# Editing a nanobody against a bacterial 4,5-dioxygenase

Our target is a bacterial 4,5-dioxygenase, possibly just one domain of it. The site spans histidine-rich strands, neighbouring loops and a few helical residues.

Here is the target: MPEISGYHAHVYFDAETKDLAARICSEARDLFGIDMGRIHERAVGPHPCWSCQLAFGPAQASDVIGWLATHRAGLTVFLHPETGNALQDHRDHAIWMGAQQPLKLDIFE

And here is our starting nanobody: DVQLVESGGGLVQPGGSLRLSCVASGFTISQYEMGWVRQAPGKGLEWVSEIDTYGFTDYADSVKGRFAISRDNAKNTLYLQMNRLKPEDTAVYYCARGESLLEGSKYAGQGTQVTVSS

Co-folded model of the target and the binder:
Amino acid sequence: MPEISGYHAHVYFDAETKDLAARICSEARDLFGIDMGRIHERAVGPHPCWSCQLAFGPAQASDVIGWLATHRAGLTVFLHPETGNALQDHRDHAIWMGAQQPLKLDIFE
Amino acid sequence: DVQLVESGGGLVQPGGSLRLSCVASGFTISQYEMGWVRQAPGKGLEWVSEIDTYGFTDYADSVKGRFAISRDNAKNTLYLQMNRLKPEDTAVYYCARGESLLEGSKYAGQGTQVTVSS
């Protein structure tokens, strides 16, 4: 039985929304004490566009998810648990705020 | 709770190699973006390299082709292999979790000194 050890939320953006995404991510980091990754100005990993990662534990999940849902300012957020199985986490356990995006899942094979 | 401990620095001649280690405790290293920064004497922090949660790596132009970042998830340890060292690589090297250390990350270790000199 896989245990959820944490979550990643990926805030998606482009050149025109970079500053907005950076503000959203830094506010979440500061408000909840969670980890913010780099502002990636290229598609990295499975993500089809530019993104910034928020990493947080199960104890913060309810607050962080609720805040992102109400403060993402129209940006797409891709959220998934960390269960130890990256393919399943990104394919089967995906949570989308806004329009679902095509993920490049072949990197997990 | 979160702790990072760097080691592996030392005195080495130009052209030599060193491998830095960073042992993490209090979190699972593979779930976070991790990186190396350095501070040369009398200078500010300079970003050196990073590895993302998907295993992709990136490097500052000044070290590209000479340095290699990696991690061992079983040992919860981050590495920096430094080859063809130059005097300008002399610095204290810090590993870090999260966004750029240029903004003063709380999740950096105590650092390890690398000195490249004849």

Every structure and binding effect I describe is a computed prediction, with nothing measured at the bench. Numbering runs sequentially along each chain, without an antibody scheme. Each round edits the best nanobody so far, which I call the baseline.

## Round 1: T53->M

The status of T53->M is lower predicted affinity than the baseline. Binder T53 rests against target H8 and hydrogen-bonds to target Q53. Methionine is longer and has no hydroxyl, which may explain the loss, though the variant cannot be placed reliably. We keep threonine.

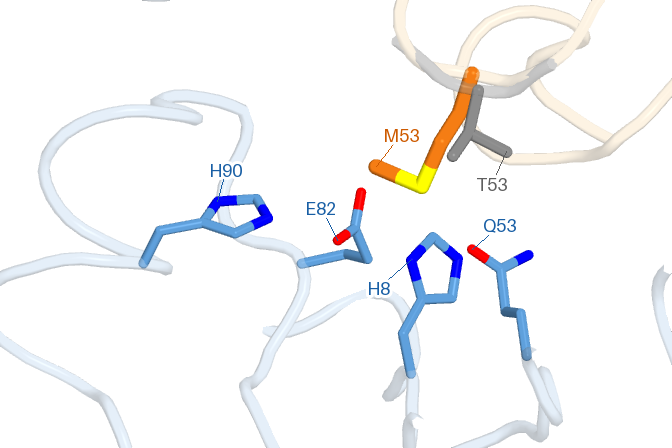
T53->M near target H8, Q53, E82 and H90, with the old side chain gray, the new one orange and target residues blue. These views use one predicted model apiece and draw its polar contacts as dashes; a bond that most other predictions lack is treated as absent in the text.

## Round 2: F56->D

Should we make F56->D, recognition of the target is predicted to improve. Phenylalanine simply leans on target G45, whereas aspartate hydrogen-bonds to its backbone. Glycine leaves its backbone accessible, so a small polar partner plausibly suits this loop. D56 joins the baseline.

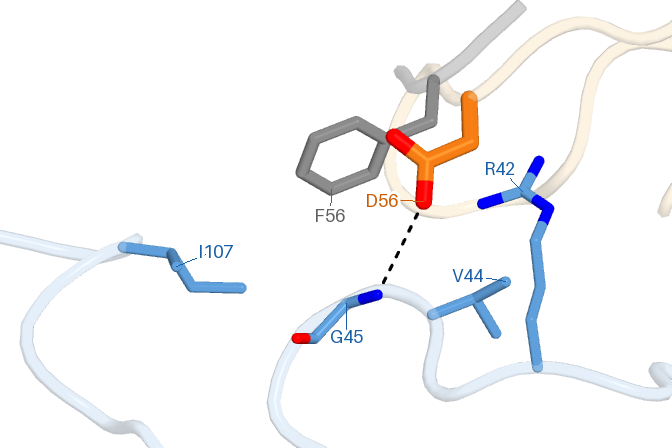
F56->D with target R42, V44, G45 and I107.

## Round 3: Y54->N

Variant Y54->N behaves, in prediction, as a severely compromised binder. The tyrosine hydrogen-bonds to target H10, H47 and H90, and nestles among them and target G45, P46 and F108. Asparagine is probably too short to fill that pocket, but there is no dependable pose to inspect. Y54 stays.

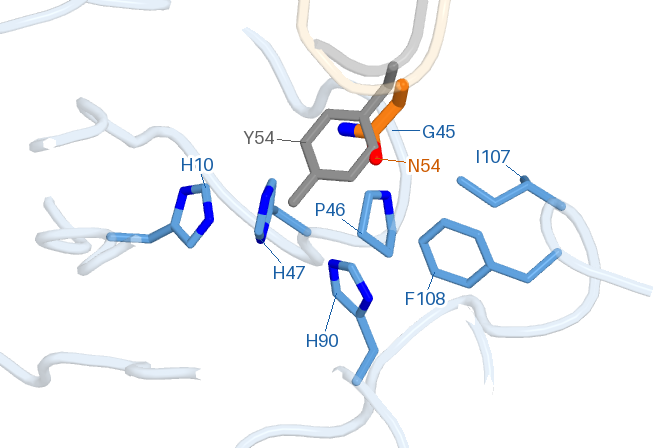
Y54->N among target H10, H47, H90 and F108.

## Round 4: Y32->S and Y107->W

Next to the baseline, the variant with Y32->S and Y107->W is predicted to bind worse. Binder Y32 lies against target D35 and A55; serine trades that packing for a hydrogen bond to D35. Binder Y107 only grazes target D35, and tryptophan finds no lasting contact. I suspect the lost ring at 32, but cannot separate the edits. Neither is kept.

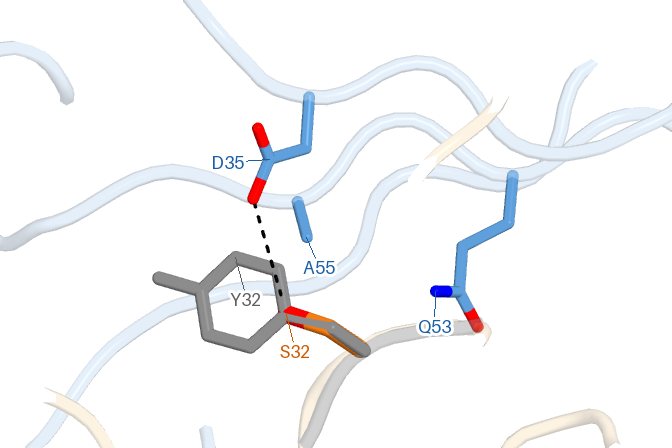
Y32->S with target D35, Q53 and A55.

## Round 5: Q31->R and D52->N

The way I see it, Q31->R with D52->N is a predicted gain for binding. Arginine loses glutamine's hydrogen bond to target S5, keeps the backbone hydrogen bond to target H8, and adds a salt bridge with target E82. Binder residue 52 sheds its charge while still just brushing target H40 and V44. Either edit could be responsible, and both go forward.

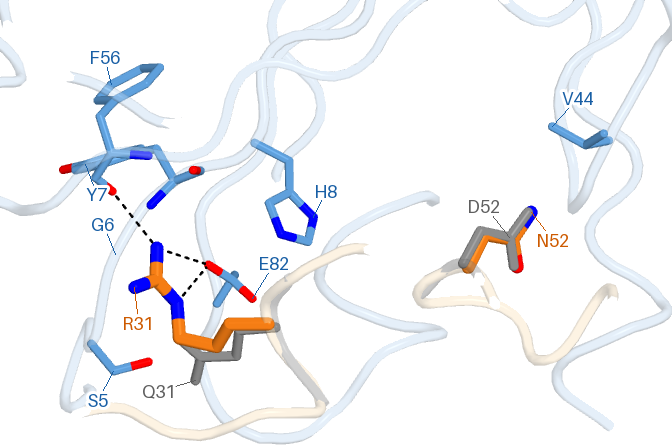
Q31->R and D52->N with target S5, H8, V44 and E82.

## Round 6: R31->E and E33->T

For R31->E with E33->T, the computed binding call is greatly weakened. Glutamate at 31 regains the bond to target S5 but puts a negative charge beside target E82. Meanwhile, binder E33 sits against target G37 and hydrogen-bonds to target H40 and the R38 backbone; threonine gives all that up and hardly reaches target Q53. Both edits plausibly hurt, and we drop them.

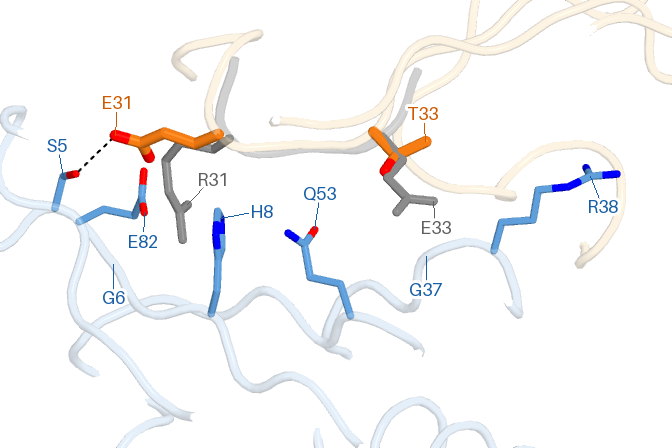
R31->E and E33->T with target S5, G37, R38, Q53 and E82.

## Round 7: E33->S

The status of E33->S is sharply diminished predicted affinity. Serine only skims target G37 and Q53, apparently too short for glutamate's hydrogen bonds to target R38 and H40. Elsewhere, binder D56 meets target V44 and binder D58 forms a salt bridge with target R42, without making up the loss. E33 stays.

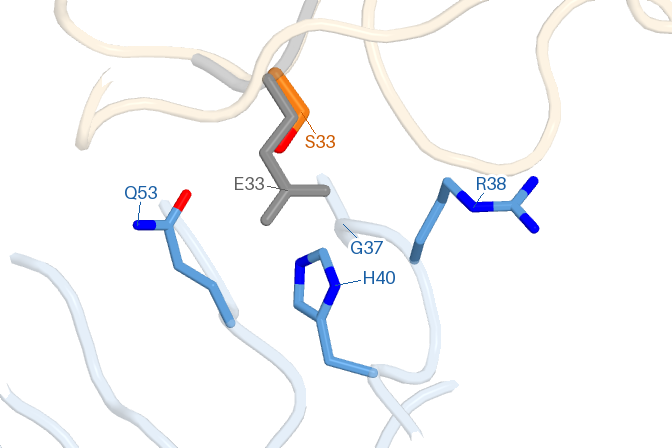
E33->S with target G37, R38, H40 and Q53.

## Round 8: D56->R

Should we make D56->R, recognition is expected to deteriorate badly. We remove the aspartate that bonds to the target G45 backbone and put a long, positive side chain near target R42. Crowding or repulsion is my guess, since no trustworthy pose emerges. We keep D56.

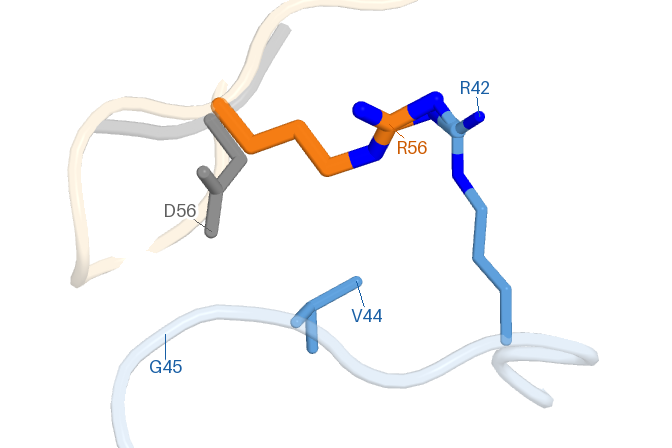
D56->R with target R42, V44 and G45.

## Round 9: E50->N

Variant E50->N is modelled as an improved binder. Glutamate, salt-bridged to target R38 in the starting design, only rests against it in this baseline, and asparagine does likewise. The gains appear nearby: binder D56 touches target V44, and binder D58 makes a salt bridge with target R42. Perhaps the shorter side chain lets these neighbours settle. N50 goes forward.

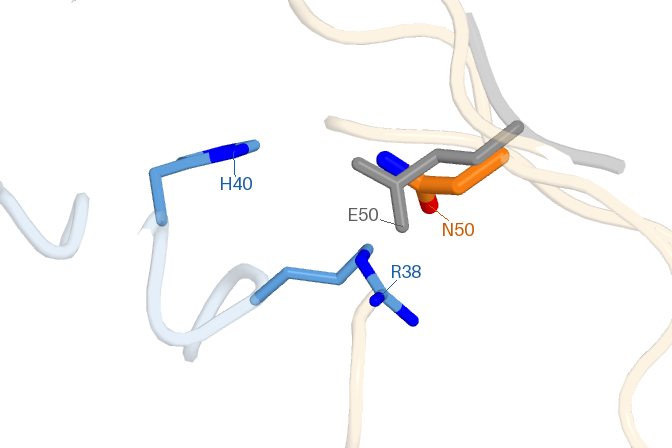
E50->N with target R38 and H40.

## Round 10: N50->D and E99->T

Next to the baseline, the variant with N50->D and E99->T is predicted to bind about equally well. Aspartate gains a salt bridge with target R38. Threonine still touches target G37, but loses glutamate's contact with target R38 and the backbone-to-backbone hydrogen bond with target M36. These effects may cancel, or both may be small. The baseline stands.

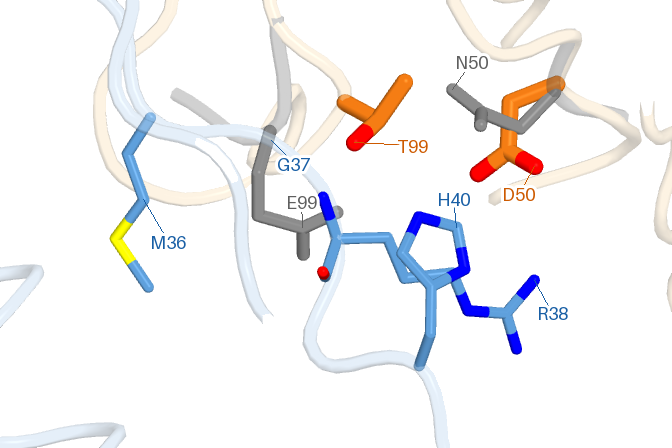
N50->D and E99->T with target M36, G37, R38 and H40.

## Round 11: R31->H and Y32->H

As I read the prediction, R31->H with Y32->H is a loss for binding. In this baseline, binder R31 shows only its backbone hydrogen bond to target H8, which histidine preserves. At binder position 32, packing against target D35 and A55 again gives way to a hydrogen bond with D35. That echoes round 4, though neither round isolates the position. We keep neither edit.

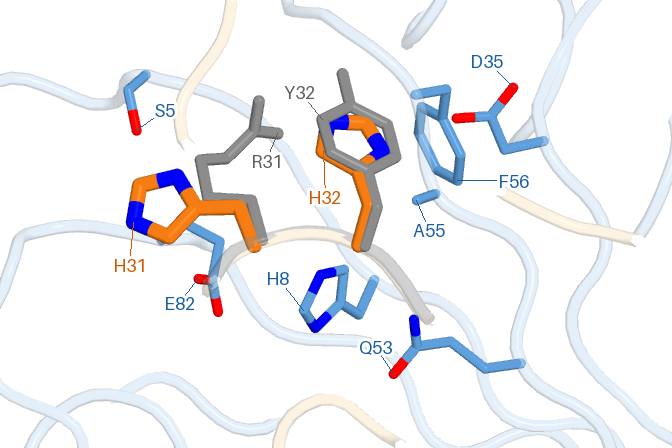
R31->H and Y32->H with target H8, D35, A55 and E82.

## Round 12: T53->Y

For T53->Y, the computed binding call is far weaker than the baseline. Tyrosine still lies against target H8, but the hydrogen bond to target Q53 disappears. Together with the methionine result, this suggests a spot suited to a small side chain with its hydroxyl close to the backbone. T53 stays.

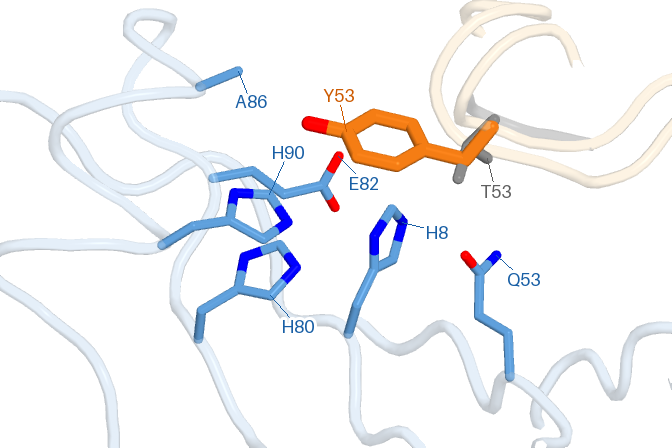
T53->Y with target H8, Q53, H80 and H90.

## Round 13: E103->V

The status of E103->V is predicted affinity roughly retained. Glutamate makes only glancing contact with target R29, and valine has no stable partner, so this position looks peripheral. Binder R31 picks up a hydrogen bond to target S5, without evident benefit. The baseline keeps E103.

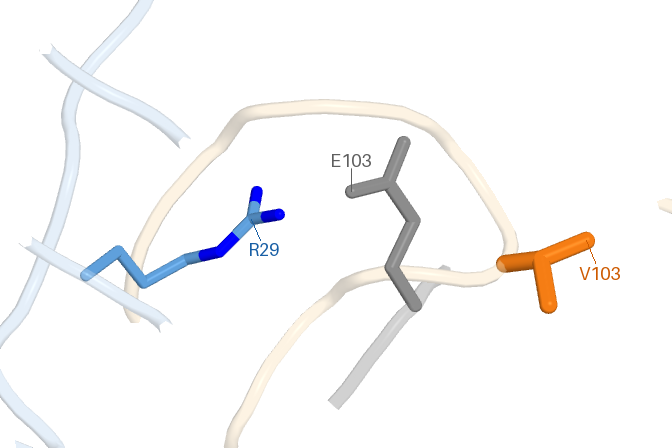
E103->V with target R29.

## Round 14: N50->E and E103->G

Should we make N50->E and E103->G, recognition is predicted to deteriorate. Glutamate at 50 forms a salt bridge with target R38, yet binder T57 loses its backbone hydrogen bond to target R42. Glycine at 103 gives up only a faint touch on target R29. Round 9 points me toward position 50, although glycine's flexibility could contribute. Both edits are dropped.

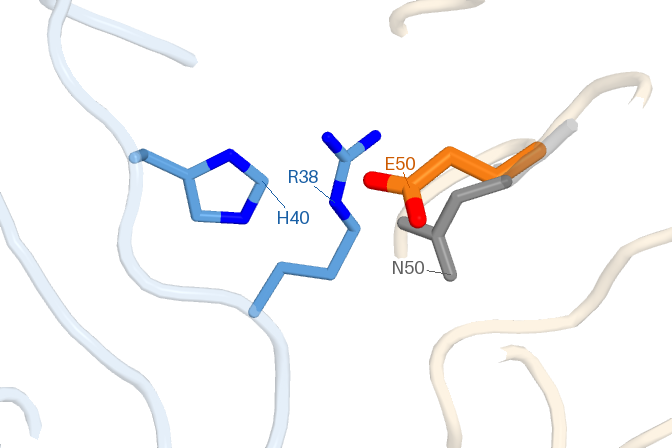
N50->E with target R38 and H40.

## Round 15: Y54->N

Variant Y54->N, made on the current baseline, is again modelled as a severely compromised binder. It removes the ring and hydroxyl that engage the pocket around target H10, H47 and H90, and once more no reliable pose results. The edits accepted since round 3 apparently cannot cover for that loss. Y54 stays.

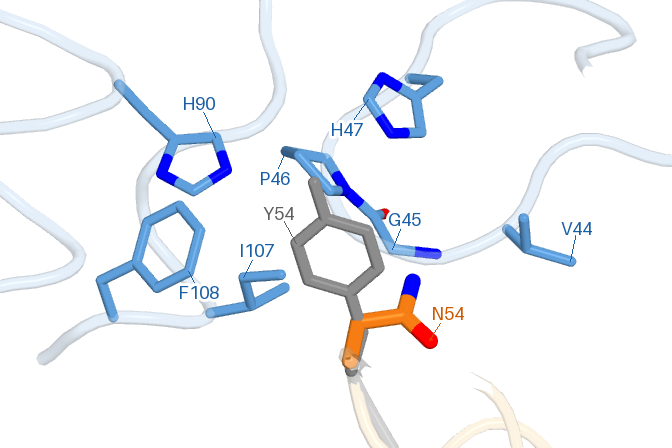
Y54->N laid onto the earlier design's pose, with target P46, H47, H90 and F108.

## Round 16: Y32->R and N50->Y

Next to the baseline, the variant with Y32->R and N50->Y is expected to bind worse. Arginine preserves the packing against target D35 and A55 and adds a salt bridge with D35. Tyrosine at 50 lies against target R38 and H40 and hydrogen-bonds to target H40 and R42, while binder R31 gains a bond to target S5. Binder D58, however, loses its salt bridge with target R42. That may matter, but the contacts do not fully explain the result. Neither edit is kept.

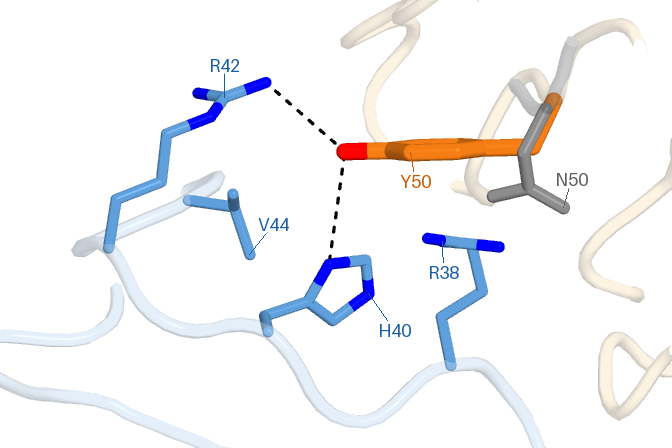
N50->Y with target R38, H40, R42 and V44.

## The final design: Q31->R, E50->N, D52->N and F56->D

Our best design is the baseline from round 9. It is predicted to bind far better than the start, with a confidently modelled interface.

Here is its sequence: DVQLVESGGGLVQPGGSLRLSCVASGFTISRYEMGWVRQAPGKGLEWVSNINTYGDTDYADSVKGRFAISRDNAKNTLYLQMNRLKPEDTAVYYCARGESLLEGSKYAGQGTQVTVSS

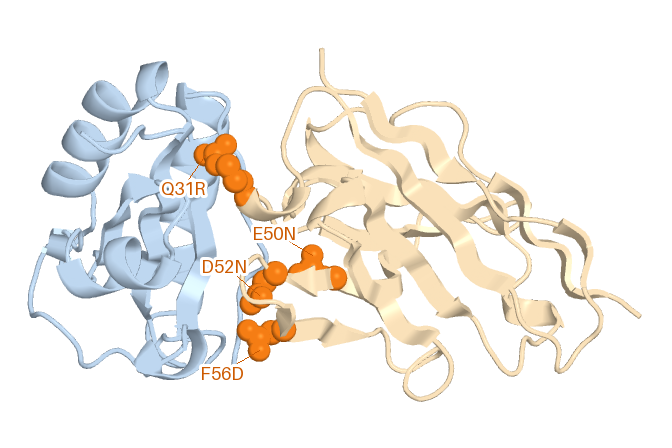
The final complex, target pale blue and binder pale orange, with side chains that differ from the start as orange spheres.

So what does this target want? The predictions most clearly favor three binder residues: tyrosine at 54 to fill the histidine-lined pocket, glutamate at 33 to reach target R38 and H40, and a compact threonine at 53 to bond with target Q53.

Along the target loop from R38 to G45, they favor short polar side chains on the binder, asparagine at 50 and aspartate at 56, with binder T57 and D58 engaging target R42. Binder R31, N52 and Y32 are supported only by paired edits. Binder W47, R97 and E99 complete the interface around target D35 to R38, though none is edited alone.

The predictions disfavor shortening binder residues 33 or 54, enlarging 53, or putting arginine at 56. They also argue against judging an edit by its new salt bridge alone, because a variant can gain one while losing contacts nearby.